# Editing a minibinder against L-rhamnose mutarotase

The target was L-rhamnose mutarotase: MGKDAVEKRARQILDSTSQKSSHRRCFLLRVKPERLDEYLDVHQAVWAEMRQALTEAGWRNYSLFVQVETGMVVGYYEAEDVAEADRAMAAKEVNTRWQAEMAQYFVQPNGGTNKVLPQYFYLP

The starting binder was: SDKARLKRIRDVAKAALEDLLGDLAKKVTLVPYRDEKGGLYVAVDARALKEAVPDDDDFDALIQEIHDAIAAKLKANVDTGDIPAVVVTGNIPN

This is the structural model for those sequences.
């Protein structure tokens, strides 16, 4: 019952579960705690072109949640196929500009690597 | 013109990507632009490369390599007053 054995079993469950889907994605970001207010402010006026791009790429029900004390952000969205929707977004120049402007707010100044979280439970 | 400046910057930055990444450069979105405050930038989205570099530490190192390669090529090939700041990201859009 070491940490490695527990983690291995957890990954086996996550790999085999029927409750995961190509229609939903959840991810984590870490915002600099001292810049969190600025980050939240810019999201009150997300560029119209950016909102249109997300819609055109097939992102639906896109929500961002924050733990204020830590700057931890949880992102969640739905799509017909999240892998395809993610690729479509990556190809849009407006997204590239938005990402470049958001990079200053993350703990890793170069935009860092977000972490995609596996789904293990789903109730329609 | 500013349009001509941005085109030159794009060509130089794209050459740096191609030198570093070969055919994988085609997966990278590269956008030179001037922001509302007049700052000149090259924004680079390397997210599509994550599938080829699944290890997070290796991917972070690749992000830095891309930044350094583009910055060096721009410094060497673009007029002093037109050298943009380079920002490389791999994150999901916010």
């Amino acid at each position: 019952m070491g940490k490695d054995a527990v983690e291995k079993r957890a990954r086996q469950i996550l790999d085999s579960t029927s409750q995961k889907s190509s229609h939903r994605r959840c991810f984590l970001l870490r915002v600099k705690p001292e810049r969190l207010d600025e980050y939240l402010d810019v999201h009150q006026a997300v560029w119209a072109e950016m909102r249109q791009a997300l819609t055109e790429a097939g992102w639906r029900n896109y929500s961002l949640f924050v733990q204020v004390e830590t700057g931890m952000v949880v992102g969640y969205y739905e799509a017909e196929d999240v892998a395809e929707a993610d690729r479509a977004m990556a190809a849009k120049e407006v997204n590239t500009r938005w990402q470049a402007e958001m990079a200053q707010y993350f703990v890793q100044p170069n935009g860092g690597t977000n972490k995609v979280l596996p789904q293990y439970f789903y109730l329609p | 013109s500013d349009k001509a400046r941005l085109k030159r910057i794009r060509d130089v930055a794209k050459a740096a990507l191609e030198d570093l990444l070969g055919d994988l450069a085609k997966k990278v979105t590269l956008v030179p632009y001037r922001d509302e405050k007049g700052g000149l930038y090259v924004a680079v989205d390397a997210r599509a490369l994550k599938e080829a570099v699944p290890d997070d530490d290796d991917f972070d190192a690749l992000i830095q390599e891309i930044h350094d390669a583009i910055a060096a090529k721009l410094k060497a090939n673009v007029d002093t007053g037109d050298i943009p700041a380079v920002v490389v990201t791999g994150n999901i859009p916010n």

The structures and outcomes described here are a computer model's predictions, plausible but never verified by measurement.

## 1. V31N and N94M

With V31N and N94M, the predicted interaction lost much of its strength against the starting design, the initial reference. The binder's Val31 had rested on target Glu93, Thr96 and Arg97, while the backbone of its terminal Asn94 hydrogen-bonded to target Trp98. The variant could not be placed reliably, and either edit could have been responsible.

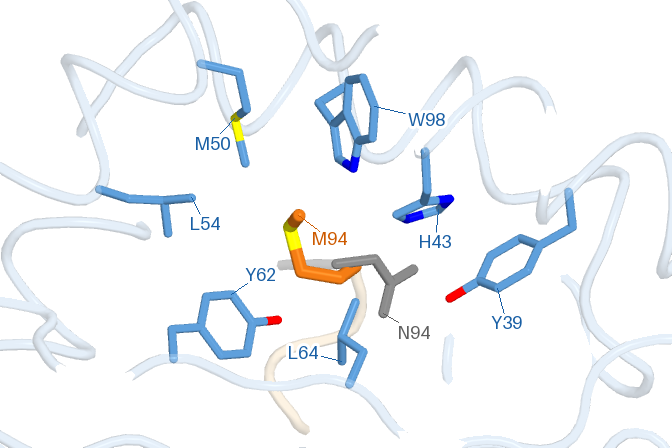
N94M near target Tyr39, His43 and Trp98, with the old side chain gray, the new one orange and target residues blue. Only one of the repeated predictions is pictured each time, with dashes for its possible hydrogen bonds; only those that persist from model to model count as bonds in the text.

## 2. D35N

D35N, in the binder's first strand, weakened predicted binding. Asp35 had only grazed target Glu101, and the variant had no dependable docked position. Removing one of two neighboring negative charges might have seemed helpful, so the contacts left this loss unexplained.

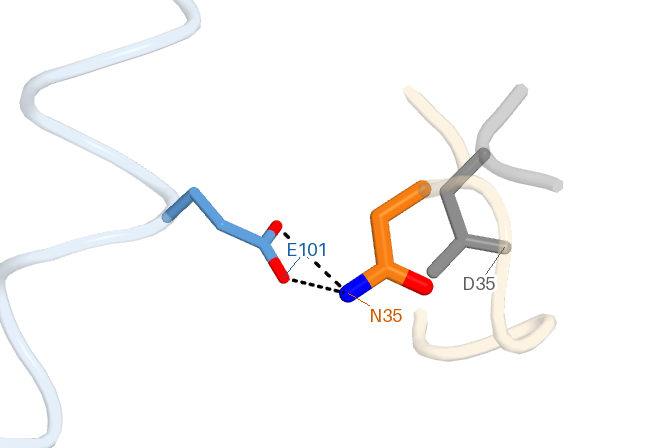
D35N beside target Glu101.

## 3. I63V and N94Q

The model said I63V with N94Q greatly weakened the interface. Ile63, on the binder's fourth helix, had leaned on target Asn110. One edit shortened that side chain by a carbon and the other lengthened the terminal side chain by one. Conservative as both were, no convincing bound structure emerged.

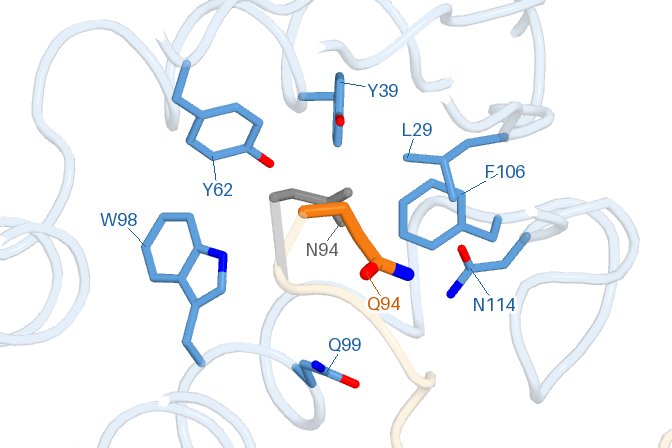
N94Q among target Tyr39, Trp98 and Phe106.

## 4. A43M and I63F

With A43M and I63F made, binding was likely to be far poorer. Ala43, on the binder's second strand, had sat against target Thr96, and binder Ile63 against target Asn110. Both replacements added bulk, suggesting crowding, but the variant's placement was too uncertain to confirm it.

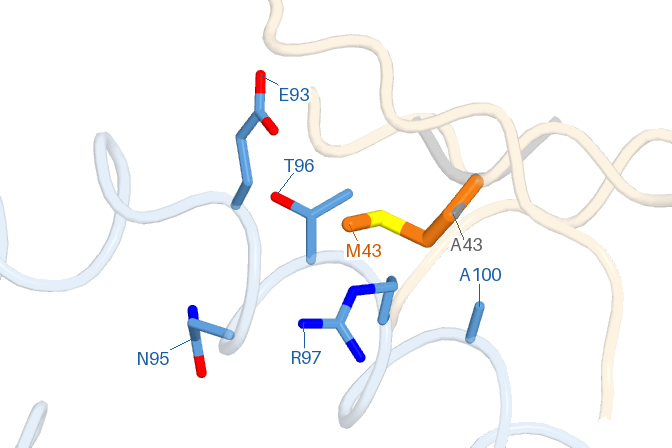
A43M near target Thr96 and Ala100, with the variant laid onto the earlier design's pose.

## 5. Y41I

Given Y41I, recognition of the target was predicted to improve. Tyr41, on the binder's second strand, had made no consistent contact, whereas isoleucine brushed target Ala100. An aliphatic side chain could suit alanine's methyl group, though so light a touch hardly explained the gain. This variant became the reference.

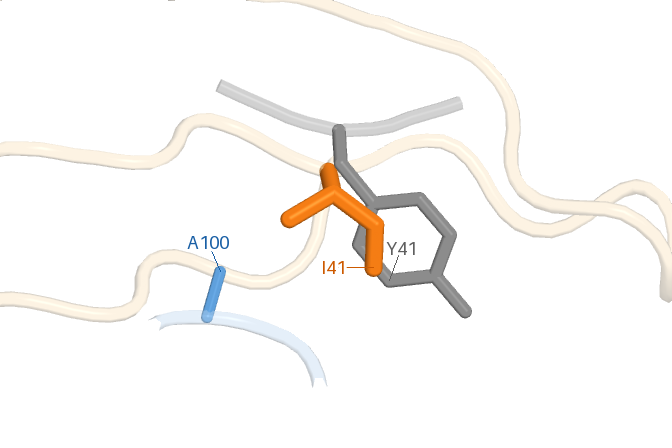
Y41I beside target Ala100.

## 6. A43Y and I63V

The computed affinity conferred by A43Y and I63V trailed far behind that of the reference. The binder shifted: Tyr43 lay on target Gln99 and Ala100 instead of Thr96, and its Val63 only skimmed target Asn110 and Thr113. Despite some new polar contacts, binder Val31 lost its seat on the target helix. Tyrosine may have been too large for alanine's space, but it was never tested alone.

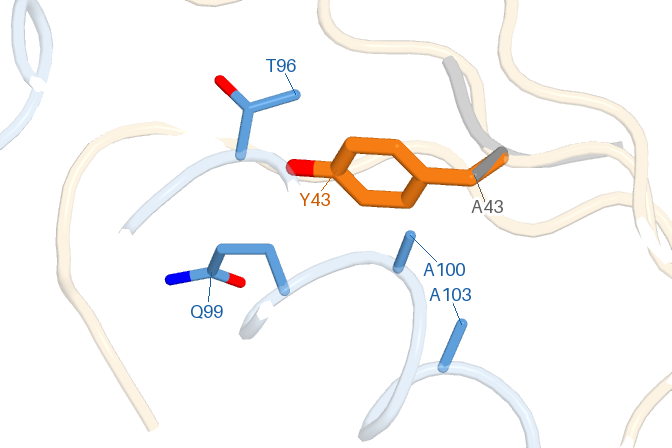
A43Y with target Thr96, Gln99 and Ala100, the old binder laid onto the new pose.

## 7. I63Y

The modelled interaction of the I63Y variant lost strength against the reference. Binder Ile63 had packed against target Asn110, but tyrosine found no lasting partner. A new contact between binder Thr89 and target Ala100 did not compensate. Perhaps a rigid ring fitted this target loop poorly.

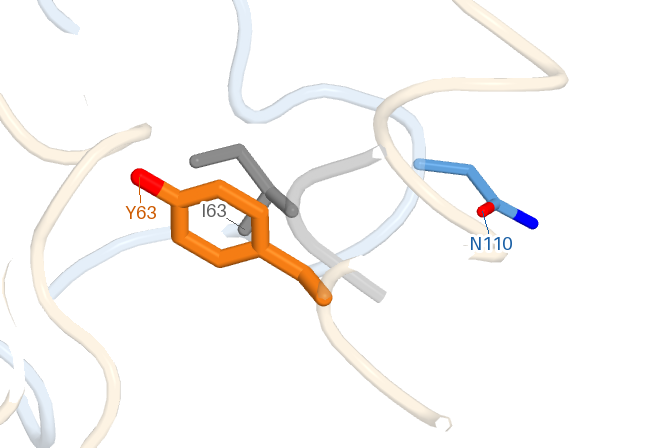
I63Y beside target Asn110.

## 8. V88Y

V88Y, in the binder's third strand, sharply weakened predicted binding. Val88 had made only glancing contact with target Asn110, and the variant gave no trustworthy complex. The larger ring might have disturbed the target loop or the binder's own packing, but the contacts could not settle this.

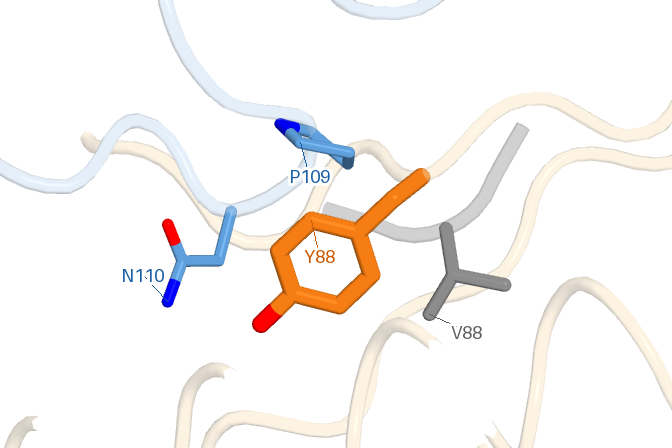
V88Y near target Pro109 and Asn110.

## 9. I92K

According to the model, I92K severely weakened the interface. Ile92, in the binder's tail, had nestled against target Phe27 and Trp59. Lysine lay against target Phe106 and Asn114 instead, and binder Asn91 lost its hydrogen bonds to the backbone of target Gly111 and Gly112. The original aromatic patch probably favored a hydrophobic side chain over a charged one.

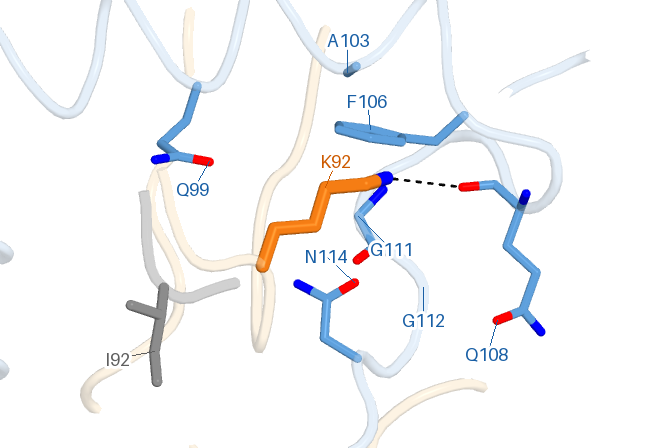
I92K with target Phe106, Gly111, Gly112 and Asn114, the old binder laid onto the new pose.

## 10. T89R

With T89R in place, binding was expected to be much poorer. On the binder's third strand, arginine preserved threonine's hydrogen bond and packing with target Gln99. However, binder Asn91 again lost its bonds to target Gly111 and Gly112. The long side chain apparently kept its own partner at a neighbor's expense.

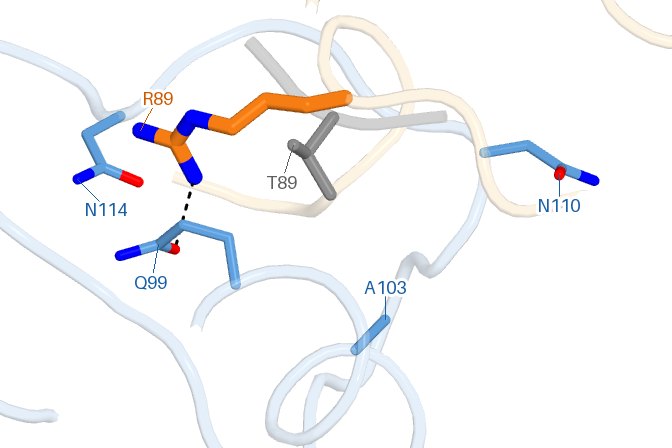
T89R near target Gln99, Asn110 and Asn114.

## 11. D45N

Following D45N, predicted recognition of the target improved greatly. Both side chains, on the binder's second strand, packed against target Thr96, and elsewhere binder Phe59 gained contact with target Thr113. Asparagine has nearly aspartate's shape without its charge, so it may have been cheaper to shield from water. This variant, carrying Y41I and D45N, became the reference.

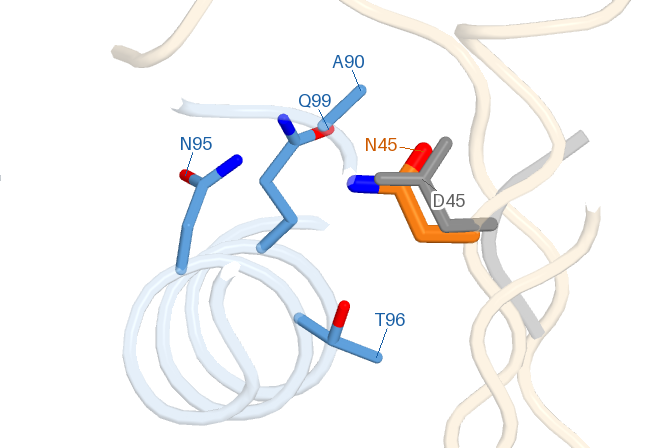
D45N near target Ala90, Asn95 and Thr96.

## 12. T89L and N94H

The predicted affinity with T89L and N94H fell far short of the reference's. In the reference, binder Asn94 touched target Leu29 and Phe106, and its backbone hydrogen-bonded to target Tyr39 and His43. Histidine merely grazed target Asp86 as the binder moved. Leucine still touched target Gln99 but lacked threonine's hydroxyl and lost the hydrogen bond. Either loss could have mattered.

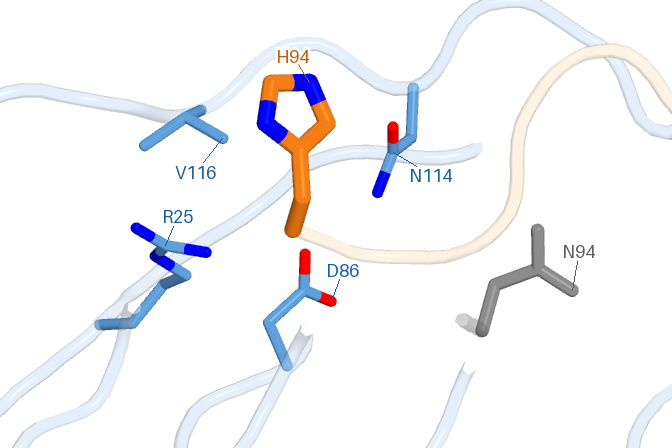
N94H near target Arg25 and Asp86, the old binder laid onto the new pose.

## 13. V31L

The model indicated that V31L weakened the interface. Leucine met the same target residues as valine: Glu93, Thr96 and Arg97. Yet binder Thr29 lost its hydrogen bond to the backbone of target Ala90, and binder Ala43 left target Thr96. The extra carbon may have propped the sheet away from the target.

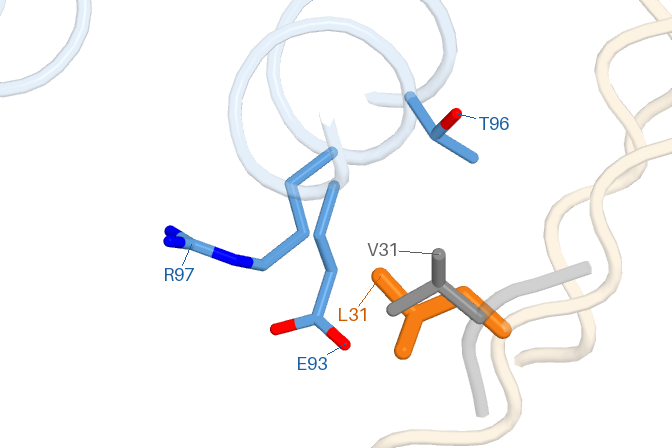
V31L against target Glu93, Thr96 and Arg97.

## 14. I63K and N91S

Once I63K and N91S were made, binding was expected to be better. Binder Ile63 had by now scarcely reached target Asn110, whereas lysine packed against it and hydrogen-bonded to the backbone of target Asn110 and Gly112. In the binder's tail, Ser91 traded asparagine's contacts with target Thr113 and Asn114 for bonds to the backbone of target Gly111 and Gly112.

Both new side chains can donate hydrogen bonds, which plausibly suited this glycine-rich loop, though their contributions were not separated. Both edits joined the reference.

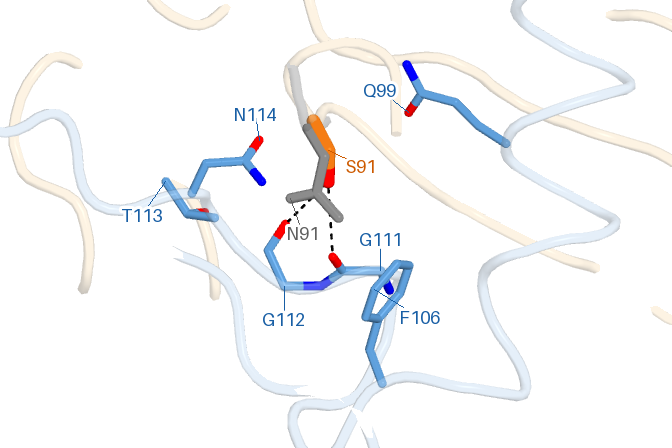
N91S with target Gln99, Gly111, Gly112 and Asn114.

## 15. D60T and V88N

The interaction computed for D60T with V88N was far weaker than that of the reference. Asp60, on the binder's fourth helix, had hydrogen-bonded to target Thr113, but threonine only brushed target Gly112. Binder Asn88 leaned on target Gln99, where valine had skimmed target Asn110 and Gly111. The whole binder shifted, obscuring each edit's role.

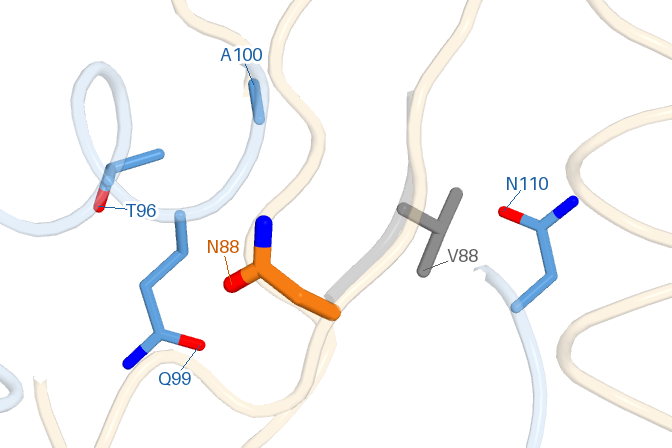
V88N near target Gln99 and Asn110.

## 16. R47Q

R47Q, in the binder's third helix, greatly weakened predicted binding. Arg47 had formed a salt bridge with target Asp86 and rested on target Ala90. Glutamine held no stable contact, and binder Thr29, Ala43 and Asn45 lost their earlier ones. The salt bridge seemed worth more than any relief from repulsion by target Arg25.

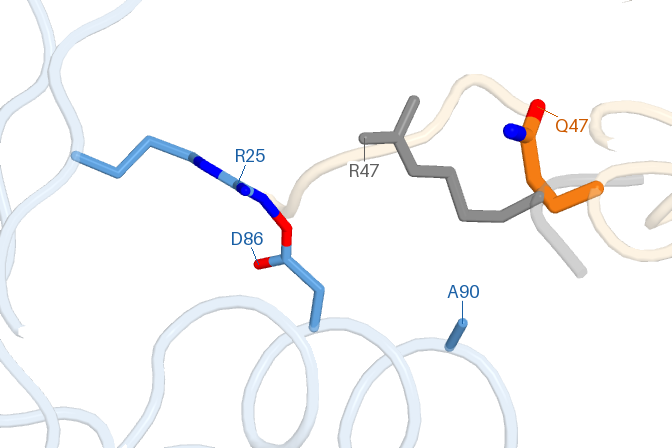
R47Q with target Arg25, Asp86 and Ala90.

## The final design

The best design was variant 14, which carried Y41I, D45N, I63K and N91S and was predicted to bind far better than the start, with a confidently modelled interface.

Its sequence was: SDKARLKRIRDVAKAALEDLLGDLAKKVTLVPYRDEKGGLIVAVNARALKEAVPDDDDFDALKQEIHDAIAAKLKANVDTGDIPAVVVTGSIPN

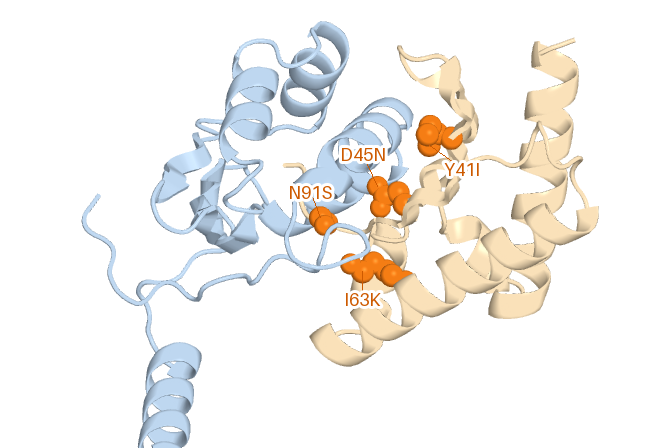
The final complex, with the target pale blue, the binder pale orange and side chains that differ from the start as orange spheres.

## What this target wants

Along the target surface from Ala90 to Ala100, the predictions favored compact side chains on the binder's sheet: Thr29, Val31, Ala43 and Thr89. The clearest single gain came from neutral Asn45 in place of aspartate, and isoleucine beat tyrosine at binder position 41.

Facing the target loop from Asn110 to Thr113, they favored hydrogen-bonding groups: the binder's Asp60, together with the jointly introduced Lys63 and Ser91. They also favored a positive Arg47 on the binder opposite target Asp86, and a tail that set hydrophobic Ile92 against target Phe27 and Trp59.

The changes to avoid, by these predictions, were extra bulk at binder positions 31, 88 and 89, an aromatic ring at 63, a positive charge at 92 and loss of the charge at 47. Enlarging binder Ala43 or replacing its Asn94 also fared badly every time, though only ever alongside another edit.